The target is a rubredoxin-like domain-containing protein from Bacteroidota, possibly just one domain of it.

Target sequence: MTIASCFACGEFKVGAFTPCPACGNAPATLEQEAQSLALTDHYLAPEELEHVRQQAAVGQPIHIDPVFYEQLLQTLRDERTARANRPWWKFW

Starting nanobody, numbered sequentially along the chain: EVQLVESGGGLVQAGDSLRLSCTASGRTSDIQTVAWFRQAPGKEREFVSVIRLLSGITDYADSVRGRFSISADSAKNTVYLQMNSLKPEDTAVYYCAVRLEFVVGPSRDEKYYDHWGQGTQVTVSS

All structures and binding effects described here come from computation, not experiment.

The first variant combines I57R in CDR2 with V103I in CDR3, and is expected to help. Binder I57 only grazes the target, whereas the longer arginine rests on target A45 and hydrogen-bonds to the backbone of Y43. Isoleucine at 103 keeps valine's contacts with target H63 and D65 and adds I64. Either edit could account for the gain, and both carry forward.

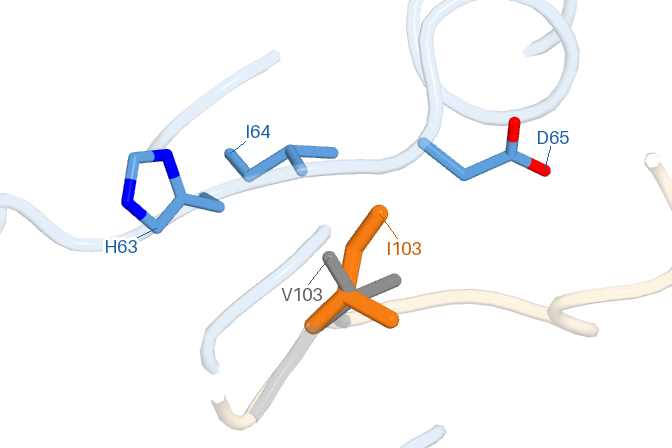
V103I beside target H63, I64 and D65, with the old side chain gray, the new one orange and the target's residues blue. Throughout, dashed lines are the polar contacts of just the one model drawn; only those that persist from model to model count as bonds in the text.

T33A in CDR1, with L100S, D109N and Y112D in CDR3, is also expected to help. Positions 33 and 100 make no steady target contact before or after. Neutral N109 hydrogen-bonds to target D65, which the aspartate did not, and this may outweigh the drawbacks of D112: it gives up tyrosine's hydrogen bond to D65 and contact with P66, and puts two negative charges close together. This becomes the best design so far.

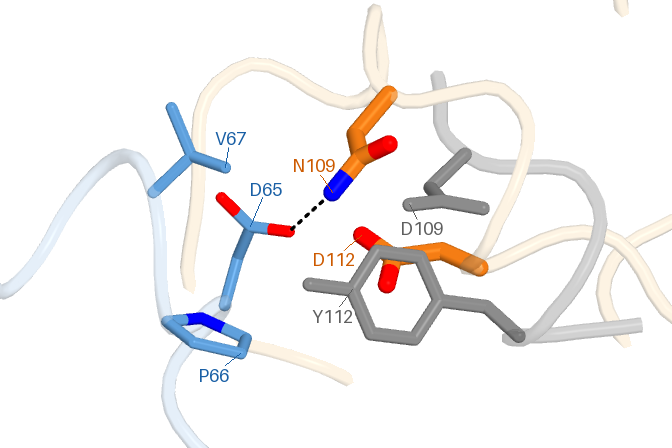
Y112D and D109N near target D65, P66 and V67.

Together, R52K, F102L, I103L and P106H are expected to hurt badly. In CDR2, binder R52 forms a salt bridge with target E48, which lysine hardly reaches despite having the same charge. Leucine at 102 loses phenylalanine's contact with target V52. L103 keeps the old contacts and H106 adds a backbone hydrogen bond to target D65, but N109 loses its own bond there.

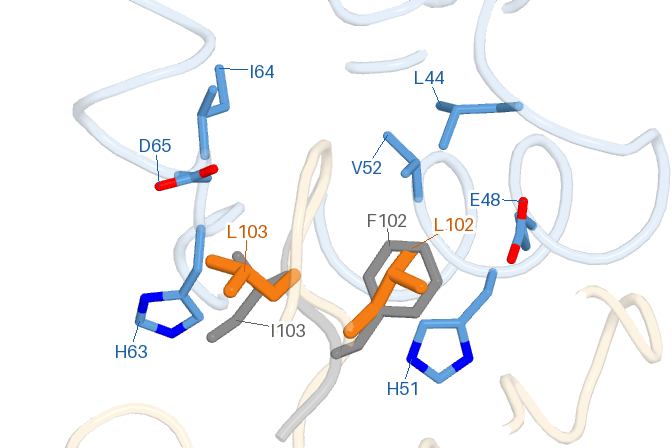
F102L and I103L among target E48, H51, V52 and H63 to D65.

With R52S, L54F, S55T and G105N, the edits are expected to hurt severely. The variant has no reliable docked position, so its contacts cannot be read. Serine cannot replace the R52 salt bridge, and phenylalanine may be too bulky where binder L54 lies against target E47, E48 and H51.

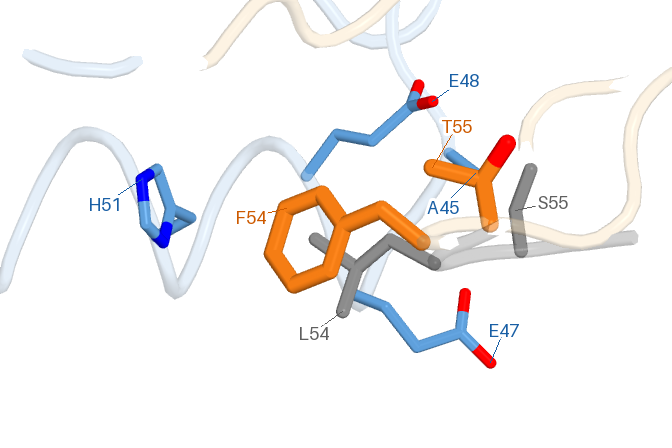
L54F and S55T overlaid on the earlier pose, near target E47, E48 and H51.

The pair L54R and D112N is expected to hurt. Arginine touches the same target residues as leucine, and N112 replaces the like-charge pairing with a hydrogen bond to target D65. Both look chemically reasonable, and the contacts do not explain the loss.

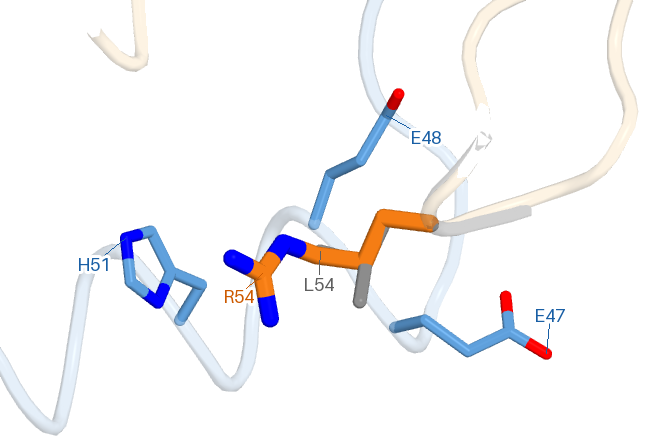
L54R against target E47, E48 and H51.

A variant carrying R52G and V104L is expected to hurt considerably. Binder residue 104 sits among hydrophobic target side chains while its backbone hydrogen-bonds to that of H63 and D65. Leucine preserves this pairing and trades target A38 for L39 and I62. Glycine at 52 removes the salt bridge, which seems the likelier cause, and N109 also loses its hydrogen bond.

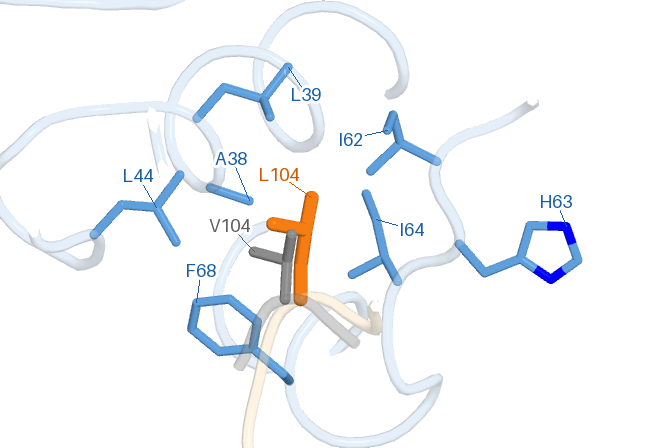
V104L among target A38, L39, L44, I62 and I64.

Combining R52T, I103F, V104I and N109S is expected to hurt a great deal. I104 reaches further than valine, adding target I62 and F68. However, T52 loses the salt bridge, F103 retains only target H63, and the short S109 no longer holds D65. Binder R57 takes over pairing with target E48, apparently without making up the difference.

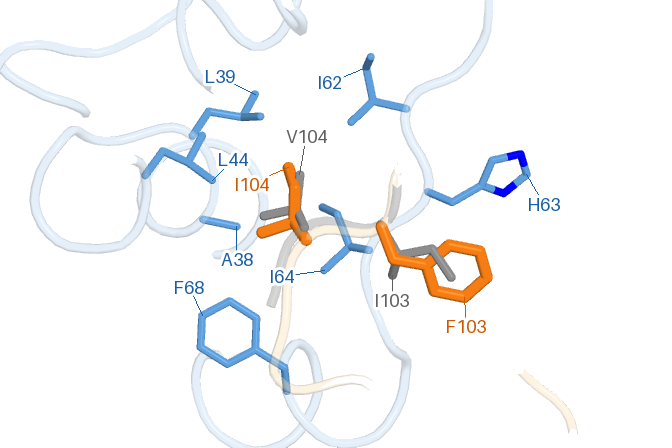
V104I and I103F near target L44, I62, H63, I64 and F68.

L54R returns alongside I103N, and the pair is expected to hurt heavily. R54 again keeps leucine's contacts. Polar N103 gains a hydrogen bond to the backbone of target D65 but leaves I64, while N109 loses its bond to D65. The larger loss than with L54R and D112N suggests that 103 is better left hydrophobic.

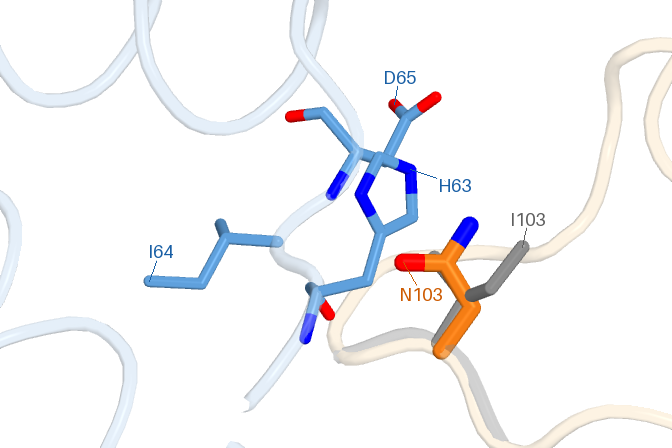
I103N beside target H63, I64 and D65.

The edits L54I, S55K, F102S and D112T are expected to hurt sharply, and the model cannot place the binder with confidence. One plausible cause is that a small, polar serine leaves bare the helix face that binder F102 covers, at target E48, H51 and V52.

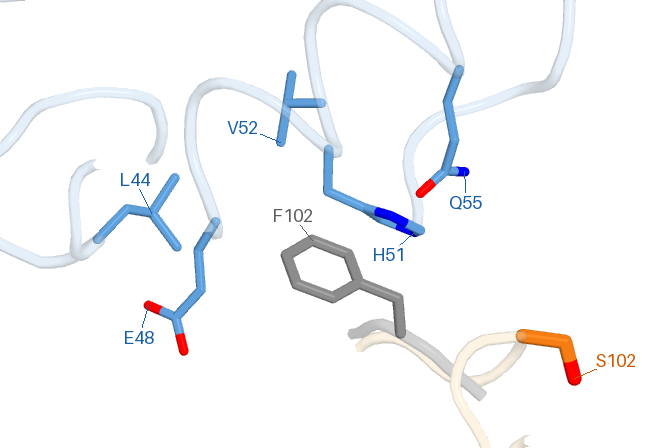
F102S overlaid on the earlier pose, facing target E48, H51 and V52.

R52L, I103F, V104D and G105H together are likewise expected to hurt greatly, with no dependable pose. Besides removing the salt bridge, they put a negative charge where binder V104 meets target A38, L44 and I64. Burying a carboxylate among such side chains is usually costly.

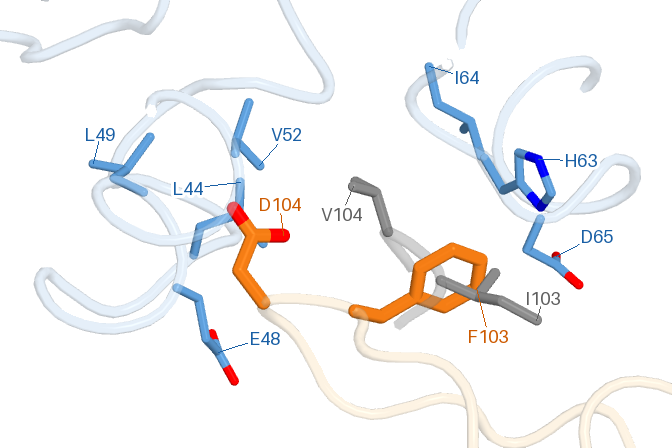
V104D and I103F overlaid on the earlier pose, near target L44, H63, I64 and D65.

Pairing L54A with F102L is expected to hurt. Both side chains shrink against the same target helix: A54 keeps only E48, losing E47 and H51, and L102 falls short of V52. Binder P106 and N109 also lose contacts. New hydrogen bonds from R52, R57 and E101 seem not to compensate for the thinner packing.

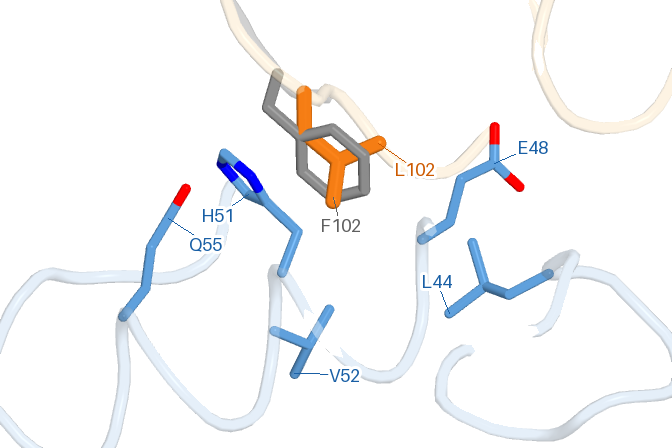
F102L facing target E48, H51 and V52.

For S55T with P106R, the edits are expected to hurt substantially. Threonine settles against target E48, which serine only brushes. Arginine, though, abandons proline's contact with target F68 and scarcely meets D65, and N109 loses its hydrogen bond. Proline's rigid ring may help shape this part of CDR3.

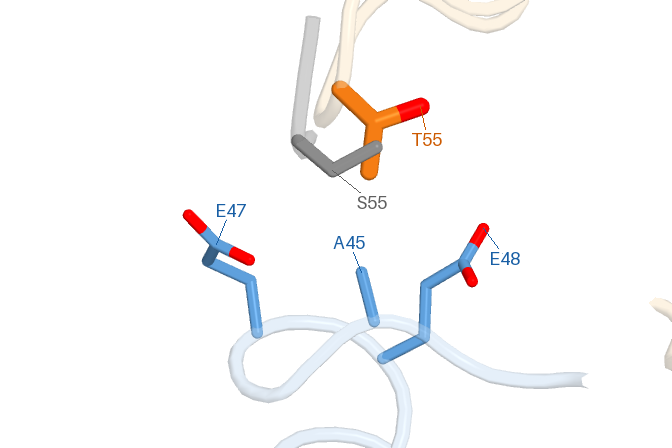
S55T near target A45, E47 and E48.

Introducing L54K and F102R is expected to hurt badly, and no credible complex emerges. Positive charges might seem suited to target E47 and E48, but the binder residues they replace also cover H51 and V52. This patch probably needs nonpolar packing more than extra charge.

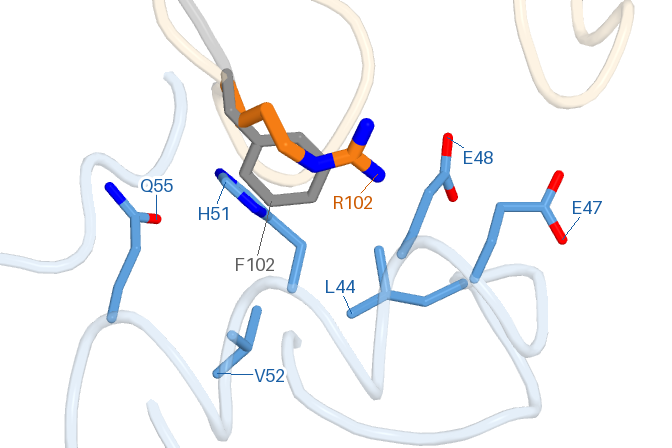
F102R overlaid on the earlier pose, near target E48, H51 and V52.

I103L and G105A, both in CDR3, are expected to hurt markedly. L103 contacts the same target residues as isoleucine, and A105 gains contact with target F68, but N109 loses its bond to D65. The contacts explain little of so large a drop; the loop may need a backbone shape that glycine permits.

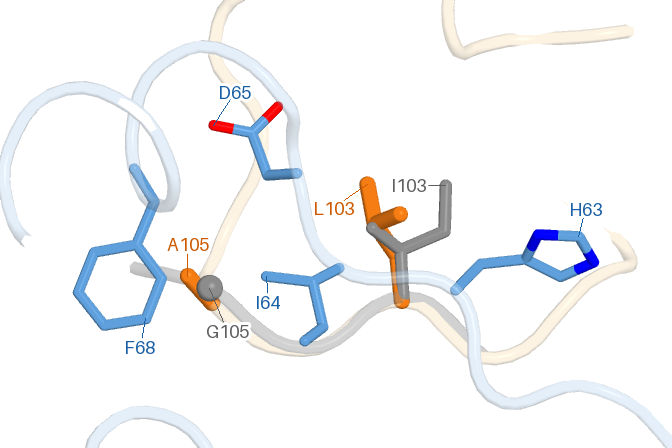
I103L and G105A beside target H63, I64, D65 and F68.

R99L with V104L is expected to help. Binder position 99 has no steady target contact either way. L104 keeps the backbone pairing and target A38, L44 and I64, and extends to L39 and I62, plausibly filling the hydrophobic site better. R52 gains a hydrogen bond to the target Y43 backbone and E101 one to H63, though I103 leaves H63. The contrast with R52G and V104L points to glycine as the problem there. Both edits join the best design so far.

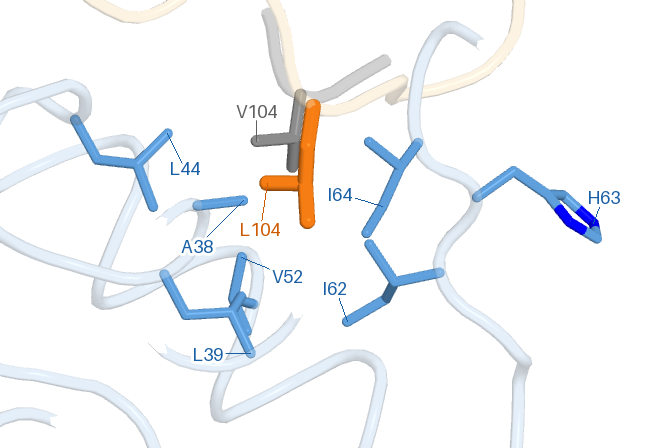
V104L among target A38, L39, L44, I62 and I64.

On that background, L54I and S55D are expected to hurt severely. Isoleucine, branched closer to the backbone, touches target E47 but loses H51, and D55 brings a negative charge up to target E48, where repulsion is likely. Binder R52 also loses its hydrogen bond to Y43.

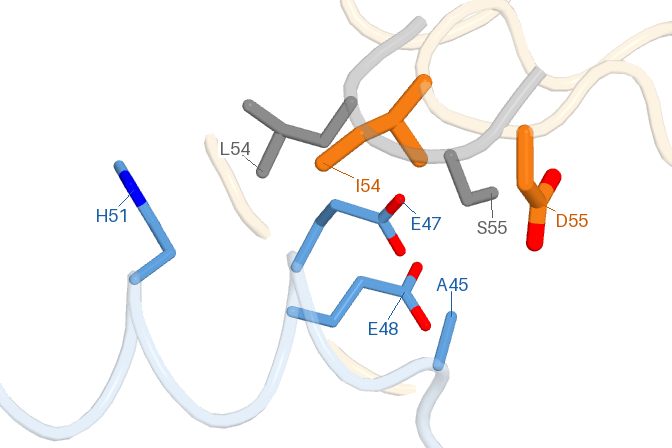
L54I and S55D near target E47, E48 and H51.

Applying G105H and N109Y is expected to hurt greatly, leaving the binder's placement uncertain. Both edits put rings where small residues sit. Histidine may crowd the loop near target F68, and tyrosine may be too long to reproduce the N109 hydrogen bond to target D65.

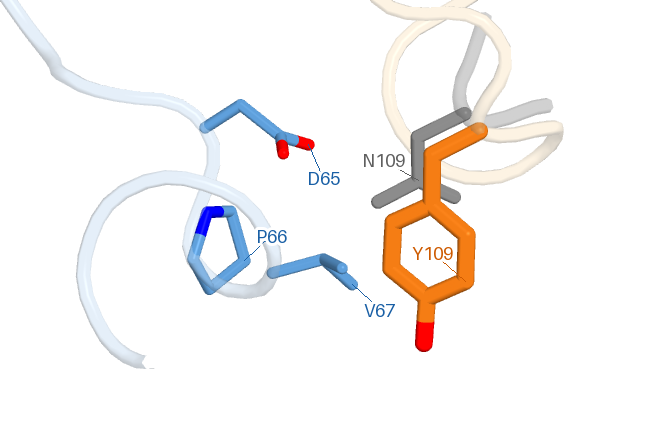
N109Y overlaid on the earlier pose, near target D65, P66 and V67.

F102H and D112N are expected to hurt a great deal, again without a trustworthy pose. D112N appeared earlier in a variant that still docked, so suspicion falls on histidine, which is aromatic but smaller and more polar than the phenylalanine covering target V52.

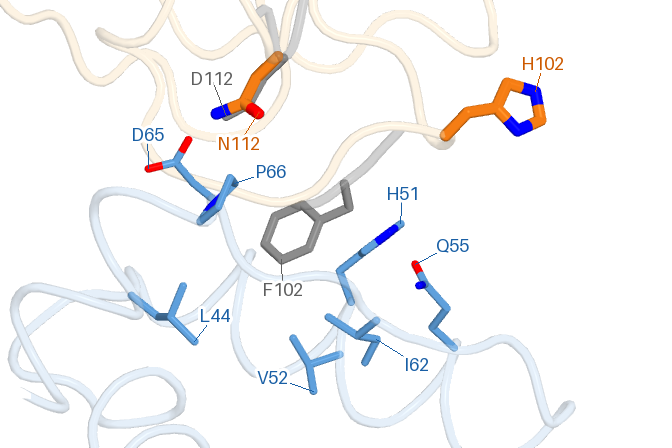
F102H and D112N overlaid on the earlier pose, near target H51, V52, D65 and P66.

The best design overall carries T33A, I57R, R99L, L100S, V103I, V104L, D109N and Y112D. It has a confidently modelled interface and is predicted to bind far better than the start.

Final sequence: EVQLVESGGGLVQAGDSLRLSCTASGRTSDIQAVAWFRQAPGKEREFVSVIRLLSGRTDYADSVRGRFSISADSAKNTVYLQMNSLKPEDTAVYYCAVLSEFILGPSRNEKDYDHWGQGTQVTVSS

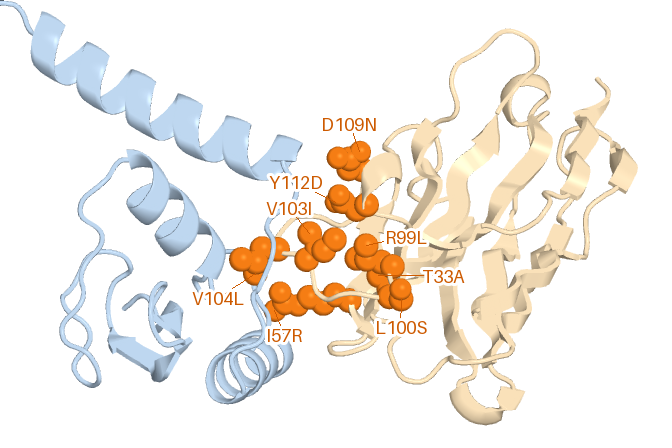
The final complex, with the target pale blue, the binder pale orange and side chains changed from the start shown as orange spheres.

Every variant combines edits, so preferences at single positions are inferences. Along the target helix bearing E48, H51 and V52, the predictions favor arginine at binder 52 for the salt bridge, with leucine at 54 and phenylalanine at 102 for packing; every variant replacing any of these fares worse. Nearby, R57 rests on target A45.

Along target I62 to F68, they favor backbone pairing from binder 104, with leucine filling the hydrophobic site. Around it they favor E101 bonding to target H63, isoleucine at 103, glycine at 105, proline at 106 against F68, and asparagine at 109 bonding to D65. They disfavor an acid at 55 or 104, smaller, polar or charged replacements at 54 and 102, and any side chain tried at 105. Extra hydrogen bonds do not appear to repay the loss of these core contacts.